Nanobody substitutions at the strand and helix of a Shewanella N-acetyltransferase

The surface this nanobody covered was made of an exposed beta strand, a neighbouring helix and the loops at their ends. Aliphatic and aromatic side chains lined much of it, with charged residues at the margins. The target was an N-acetyltransferase from Shewanella, and the sequence may represent just one domain. All structures and outcomes here came from computational prediction, not measurement, and real binding could differ.

Target sequence: MSSIQTQSKPYLFITINDDQVDFTSTFVPDNLRGQGFAEKLVRYGLSWAKAANLEVKASCWYVQKFL

Starting nanobody: QVQLVESGGGLVQAGGSLRLSCAASGRTDSINFMGWFRQAQGKEREFVATILVDVGILYYTNSVKGRFTISRDDATNTVYLQMNSLKPEDTAIYYCAANVATEGPRVHRPYEYNYWGQGTQVTVSS

Backbone model:
């Protein structure tokens, strides 16, 4: 998380272990907060995991709200 | 129509760091995702990390979590892999790979990538 905080764009971090994925963190730069970017990234990522037929878990507590 | 050129490989002691670069040229506006695979001697090519271009999703294999960071410079179409806390088991040829203009959700599978670089050797001594 700390190394990505210098990024100018929102990011979603996913780790993959065989057929399991972990949504580990979501980052939105301060100047872009409050515009729904985190929600859009999470929903895109979940749709991707479903299309890839992968088992999802979420270490990121924000993502857990969408499960 | 896309060429990928890796650089930055080398020999490093365990615990050290290396930064790999992959410069993309040609029809780069059609790249959907771009990232790294590696192949150790006697093993199959395995996924390391990829970035979903434009969307901003970063994917990592579990064994490099917290140690490797993928990033992209949009202006130069260059993807980087910052490798910290290197271990001897990270020793491999690292290949840059790109998915261009095709639909496929399994970003961690080599068959989703239709363009590949030549590879750069990373050797981590104990």
């Amino acid at each position: 998380m700390s190394s990505i905080q210098t990024q100018s764009k929102p990011y979603l971090f996913i780790t993959i272990n065989d057929d399991q994925v972990d949504f580990t963190s979501t980052f939105v730069p301060d100047n872009l907060r409050g515009q729904g970017f985190a929600e859009k990234l999470v929903r895109y990522g979940l749709s991707w995991a479903k299309a890839a037929n992968l088992e999802v878990k979420a270490s990121c507590w924000y993502v857990q709200k969408f499960l | 129509q896309v060429q990928l050129v890796e650089s930055g490989g080398g020999l490093v002691q365990a615990g050290g760091s290396l930064r790999l670069s992959c410069a993309a040229s040609g029809r780069t506006d059609s790249i959907n995702f771009m990232g790294w695979f590696r192949q150790a001697q006697g093993k199959e090519r395995e996924f390391v990390a990829t970035i979903l271009v434009d969307v901003g999703i970063l994917y990592y294999t579990n064994s490099v979590k917290g140690r490797f960071t993928i990033s992209r410079d949009d202006a130069t179409n260059t993807v980087y892999l910052q490798m910290n806390s290197l271990k001897p088991e990270d020793t491999a040829i690292y290949y840059c790979a790109a998915n261009v203009a095709t639909e496929g959700p399994r970003v961690h599978r080599p068959y989703e990538y239709n363009y590949w670089g030549q590879g750069t050797q990373v050797t981590v001594s104990s």

Numbering runs sequentially along each chain, not by an antibody scheme. In the starting model, binder residues 56 to 62, from CDR2 into the framework, lay along the target strand and made backbone hydrogen bonds with its Leu12, Ile14 and Ile16. CDR3 reached the end of the helix, around target Trp48, Ala51 and Ala52. A script chose the substitutions, and each variant was built on and compared with the current lead, the best design up to that point.

1. The pair F33Y and N114D was predicted to be tolerated, leaving the starting design as the current lead. Neither binder position, 33 in CDR1 or 114 in CDR3, held a steady contact with the target before or after. The added hydroxyl and negative charge presumably had little to act on.

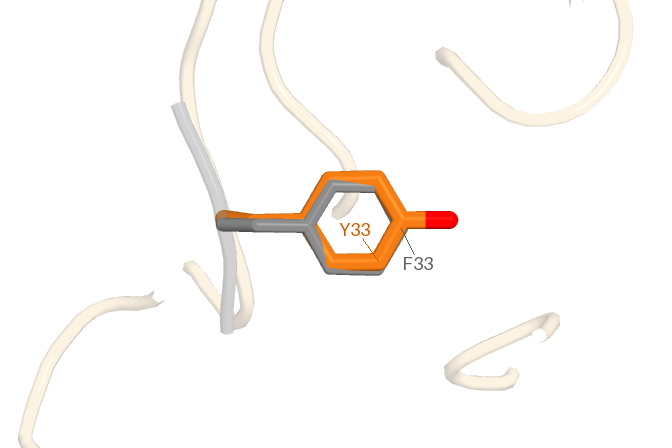
Close-up of F33Y, with the old side chain in gray and the new one in orange; target residues, blue in these views, are too distant to be drawn here. Only one of the repeated predictions is pictured each time, with dashes for its possible hydrogen bonds; the text follows the consensus of the predictions, so the two can differ.

2. L52D, in CDR2, was also predicted to be tolerated, with no gain to carry forward. The binder's leucine had rested against target Tyr44 on the helix, whereas aspartate only grazed it. Trading that hydrophobic contact for a charge at no apparent cost suggested that it contributed little.

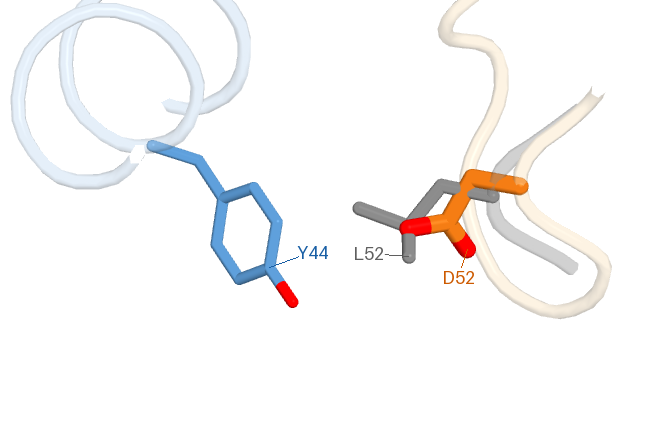
L52D shown with target Tyr44.

3. For G56Y the prediction was a neutral result, and the current lead stayed. This CDR2 position kept its backbone hydrogen bond with target Leu12, and the new ring lay against target Lys9 and Tyr11. There seemed to be room for a large side chain, but the extra contact brought no advantage.

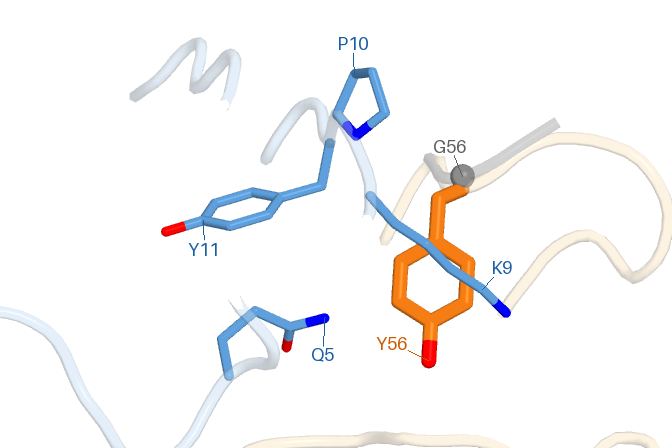
G56Y beside target Gln5, Lys9, Pro10 and Tyr11.

4. Together, I57Y and Y59K were predicted to be severely damaging. In CDR2, Ile57 had nestled among target Leu12, Ile14 and Tyr44, while Tyr59 covered target Ile14, Ile16 and Trp48. The variant could not be placed reliably on the target. A bulkier ring at 57 or a charge at 59 could each have disturbed this hydrophobic patch, and the pair did not separate them.

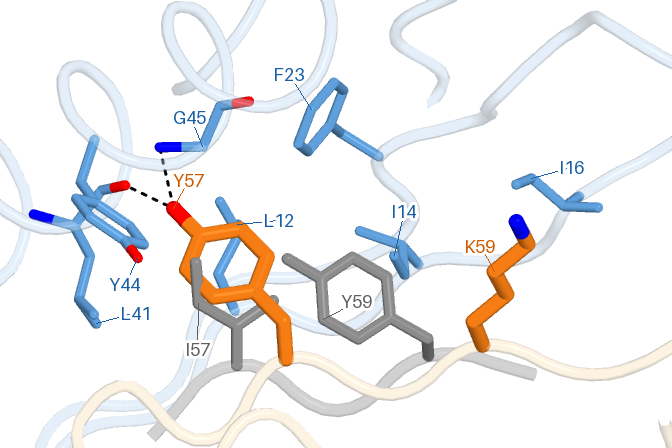
I57Y and Y59K among target residues including Leu12, Ile14, Ile16, Leu41 and Tyr44.

5. H108M, in CDR3, was predicted to be advantageous and became the current lead. Histidine had touched target Ile16; methionine kept that contact and also reached target Leu54, in the loop after the helix. A flexible, nonpolar side chain probably suited these aliphatic residues better than the polar imidazole did.

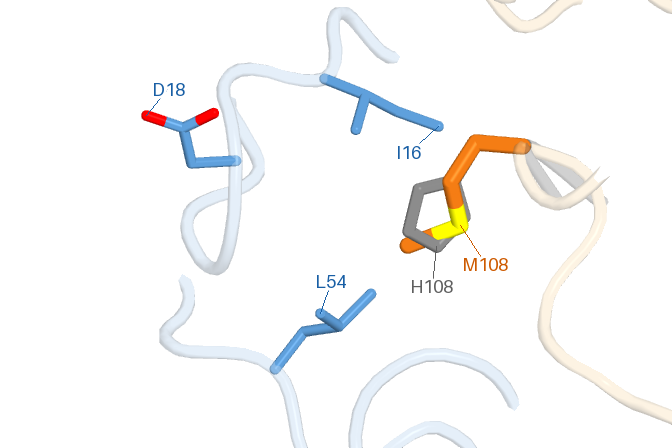
H108M with target Ile16, Asp18 and Leu54.

6. Combining V55A with G56D was predicted to be highly damaging. In CDR2, Val55 had leaned on target Tyr44 and Gly56 had bonded to the backbone of target Leu12, but the variant gave no dependable binding pose. Shrinking the valine may have removed useful packing, or aspartate may have suited the strand edge poorly. Neither substitution was tested alone.

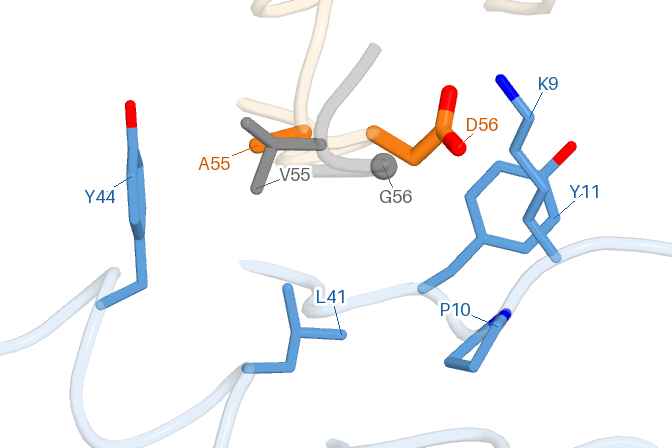
V55A and G56D near target Lys9, Pro10, Tyr11, Leu41 and Tyr44.

7. On its own, Y59E was predicted to be severely damaging. The binder's tyrosine had spanned target Ile14, Ile16 and Trp48, linking strand to helix, and with glutamate the model no longer settled on a credible complex. The likely cause was the loss of a broad aromatic surface, together with the cost of putting a charge among hydrophobic residues.

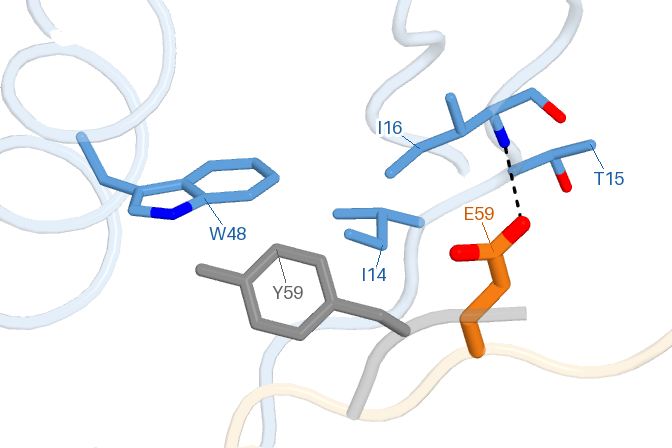
Y59E facing target Ile14, Thr15, Ile16 and Trp48.

8. The variant carrying L58F and Y59D was predicted to be very damaging as well. Binder Leu58 had lain against target Tyr11 and Phe13, with backbone hydrogen bonds to Leu12 and Ile14, and Tyr59 had covered the hydrophobic patch. No trustworthy pose remained. Given the glutamate result, aspartate at 59 was the natural suspect, although this pair alone could not show it.

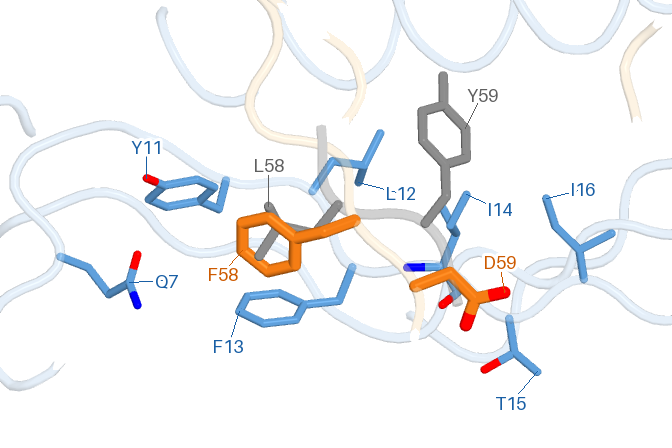
L58F and Y59D along the target strand from Tyr11 to Ile16.

9. By itself, L58F was predicted to be tolerated, and the current lead was unchanged. Like leucine, phenylalanine contacted target Tyr11 and Phe13 and kept the backbone bonds with Leu12 and Ile14. This face of the strand accepted either hydrophobic residue, which pointed to Y59D as the source of the previous loss.

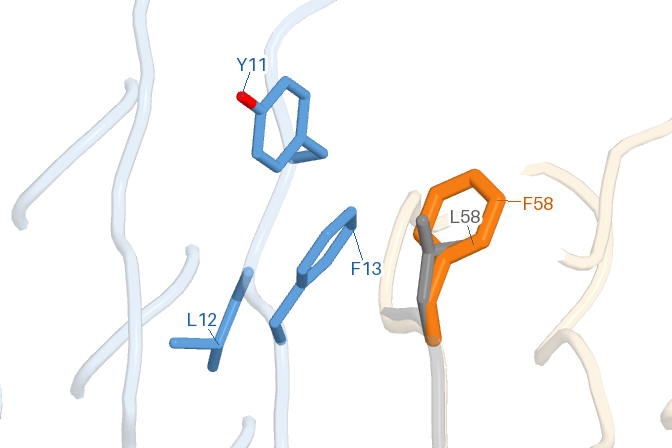
L58F with target Tyr11, Leu12 and Phe13.

10. G56P was predicted to be damaging. The backbone bond with target Leu12 survived, and proline added contacts with target Pro10, Tyr11 and Leu41, but binder Leu52 came away from target Tyr44. Since tyrosine had been accepted at 56, size was an unlikely explanation. Proline's constrained backbone may instead have distorted the CDR2 turn.

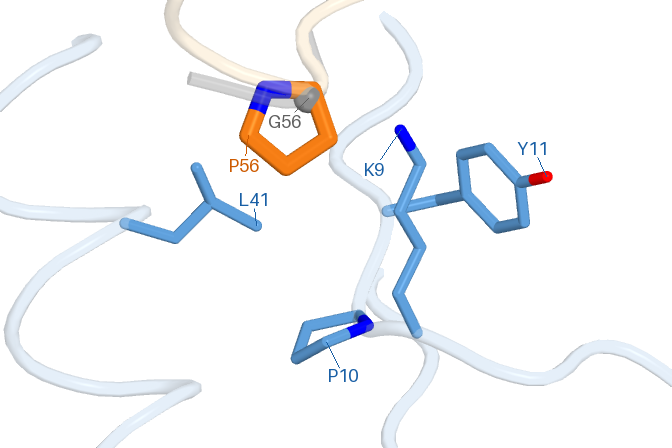
G56P next to target Lys9, Pro10, Tyr11 and Leu41.

11. The conservative substitution L52I was predicted to be damaging. Isoleucine made only a glancing contact with target Tyr44, where leucine had sat against it. Aspartate had weakened the same contact without penalty, so the contacts did not explain this result. Branching close to the backbone may have fitted the binder's own loop less well.

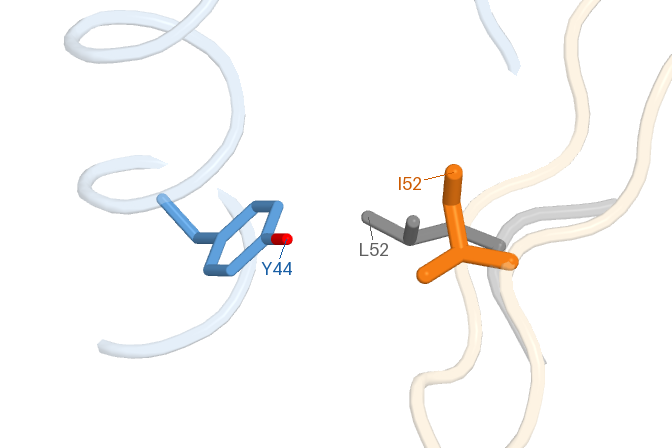
L52I shown with target Tyr44.

12. G56S with L58G was predicted to be tolerated and was not carried forward. Both positions kept their backbone bonds to the target strand. Ser56 touched target Tyr11, while Gly58 gave up leucine's contacts with Tyr11 and Phe13. Elsewhere, binder Tyr60 and the backbone of binder Ile70 gained hydrogen bonds to Tyr11, binder Ile57 reached target Leu41, and binder Phe47 left target Ile16. These shifts may have offset one another, with the backbone pairing mattering more than the side chain at 58.

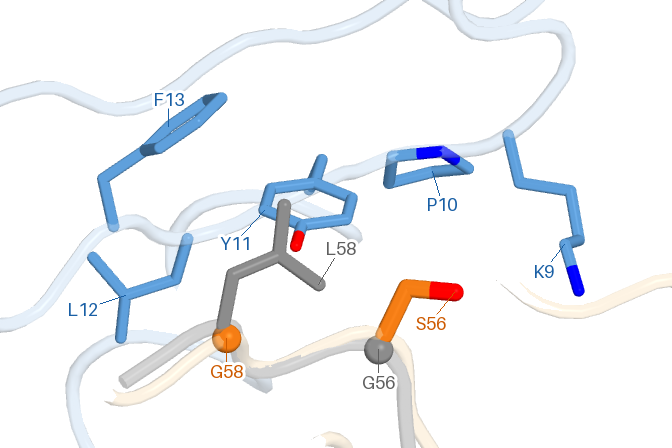
G56S and L58G beside the target segment from Lys9 to Phe13.

13. I51Y was predicted to make no appreciable difference, so the current lead held. At this CDR2 position isoleucine had scarcely reached target Tyr11, whereas tyrosine both pressed against it and hydrogen bonded to it. As with G56Y, additional contact around Tyr11 went unrewarded.

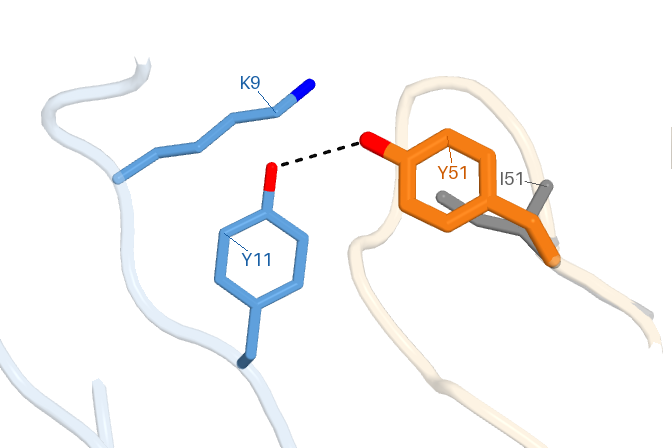
I51Y with target Lys9 and Tyr11.

14. M34E and N99I together were predicted to be advantageous, and the variant became the current lead. Neither position, in CDR1 and CDR3 respectively, touched the target steadily before or after. Elsewhere, binder Asn62 gained contact with target Thr15, binder Arg106 with Leu54 and binder Val107 with Trp48, while binder Pro105 lost contact with Ala52. The benefit was probably indirect, perhaps through a change in how CDR3 sat, and could not be assigned to either substitution.

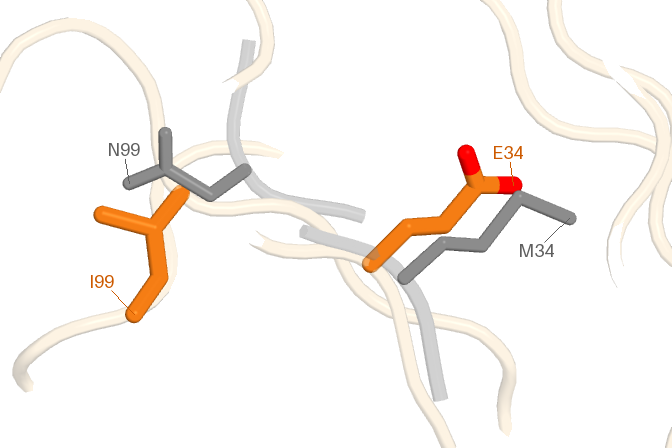
M34E and N99I, with no target residue near enough to be drawn.

15. In CDR3, P105W was predicted to be strongly damaging. Tryptophan kept proline's backbone hydrogen bond to target Trp48 and added contacts with target Ala51 and Ala52. However, binder Arg106 lost its contact with target Leu54, as did binder Val107 with Trp48. The proline ring may have been holding the loop in a shape that served these neighbours.

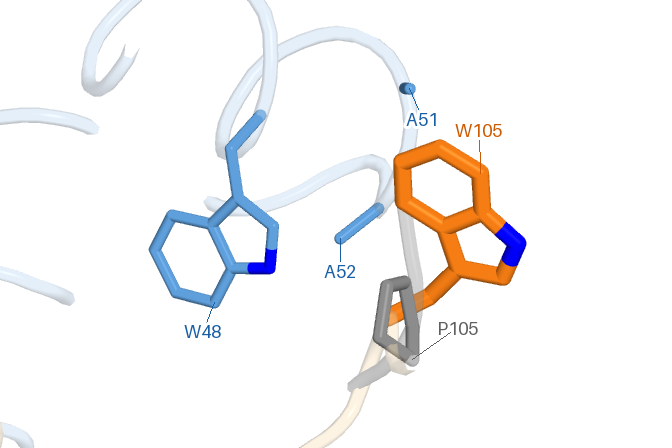
P105W against target Trp48, Ala51 and Ala52.

16. F33W, in CDR1, was predicted to be severely damaging. Phenylalanine had just brushed target Trp48, and tryptophan sat firmly against it. Binder Tyr59 lost Trp48 and shifted toward target Thr15 and the Ile16 backbone, while binder Ile57 lost Tyr44 and binder Phe47 lost Ile16. A new contact between binder Glu103 and target Ala51 did not compensate. Tyrosine had been tolerated at 33 earlier, so the larger indole plausibly crowded the central packing.

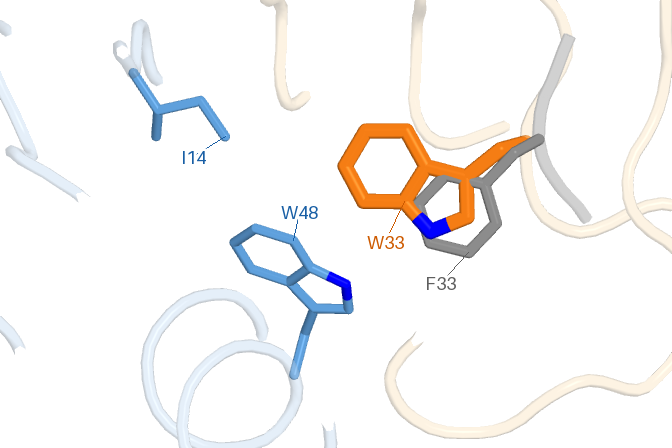
F33W with target Ile14 and Trp48.

17. Pairing L58Q with R106K was predicted to be highly damaging. Gln58 retained the backbone bonds and the contact with target Phe13, but lost Tyr11. In CDR3, Arg106 had formed a salt bridge with target Asp19 and hydrogen bonds to the backbone of Ala52 and Asn53. Lysine kept none of these and simply rested against Ala52 and Leu54. Because position 58 had accepted other residues, losing arginine's branched set of hydrogen bond donors seemed the likelier cause, though it was not isolated.

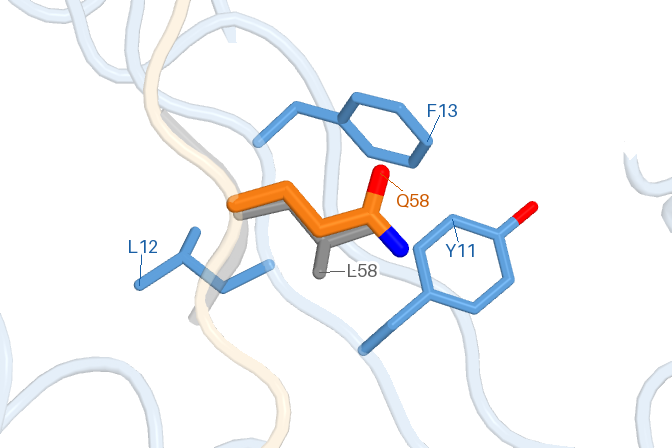
L58Q beside target Tyr11, Leu12 and Phe13.

18. I57S was predicted to be severely damaging. The binder's isoleucine had filled the space between target Leu12, Ile14 and Tyr44, but serine made only faint contact with Leu12, Ile14 and Leu41. Binder Arg106 also lost its contact with target Leu54. A small polar side chain probably left the hydrophobic groove between strand and helix underfilled.

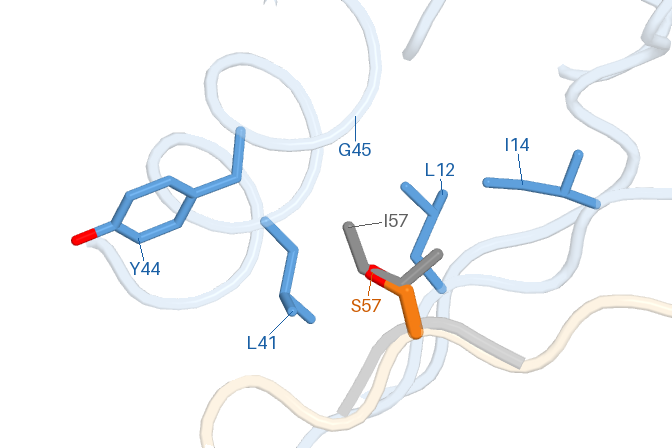
I57S among target Leu12, Ile14, Leu41, Tyr44 and Gly45.

19. P105V was predicted to be very damaging. The backbone hydrogen bond to target Trp48 persisted, yet farther away binder Phe47 lost target Ile16, and binder Asn62 lost both its Thr15 contact and its backbone bond with Ile16. With valine and tryptophan both faring badly, proline's restraint on CDR3 looked more important than side chain size.

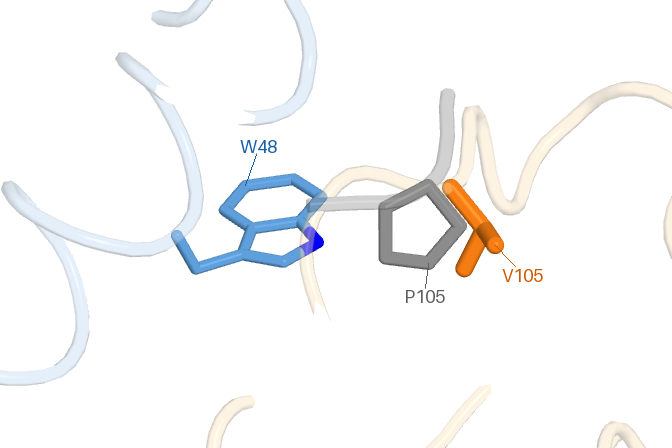
P105V next to target Trp48.

The best design overall was variant 14, carrying M34E, N99I and H108M. It was predicted to be far better than the starting nanobody, and its interface was modelled with confidence.

Final nanobody: QVQLVESGGGLVQAGGSLRLSCAASGRTDSINFEGWFRQAQGKEREFVATILVDVGILYYTNSVKGRFTISRDDATNTVYLQMNSLKPEDTAIYYCAAIVATEGPRVMRPYEYNYWGQGTQVTVSS

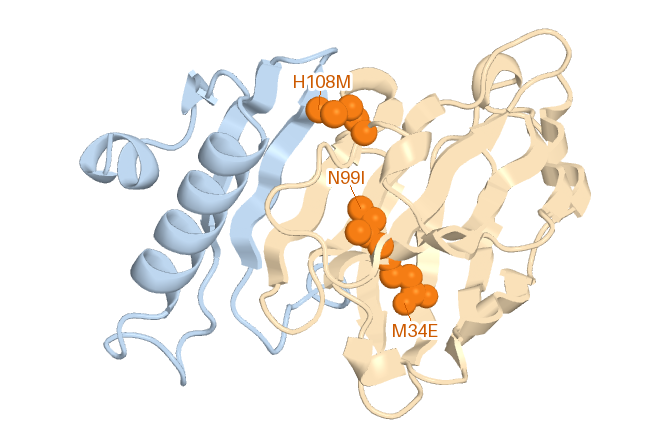
The whole final complex, with the target in pale blue, the binder in pale orange and the side chains that differ from the start as orange spheres.

The predictions favored a binder that paired its backbone with target Leu12, Ile14 and Ile16 and filled the hydrophobic groove between strand and helix. That meant an aliphatic residue such as isoleucine at binder position 57, against target Leu12, Ile14 and Tyr44, and an aromatic one such as tyrosine at 59, over Ile14, Ile16 and Trp48. In CDR3 they favored proline at 105 and a flexible hydrophobic residue at 108 that reached both Ile16 and Leu54. Arginine at 106, tying target Asp19 to the end of the helix, also looked worth keeping, as did valine at 55, although both were changed only in pairs. Glu34 and Ile99 helped as a pair without steady target contact. Salt bridges from binder Asp74 to target Lys9 and binder Arg109 to Asp19 were present at the start and the end, but went untested.

Binder positions 51, 56 and 58 offered some freedom, though extra contact near target Tyr11 earned nothing. The predictions argued against a charge at 59, a small polar residue at 57, proline at 56, isoleucine at 52, tryptophan at 33 and replacing Pro105. Above all, they favored preserving the packing around target Ile14, Ile16 and Trp48 over adding new contacts at its expense.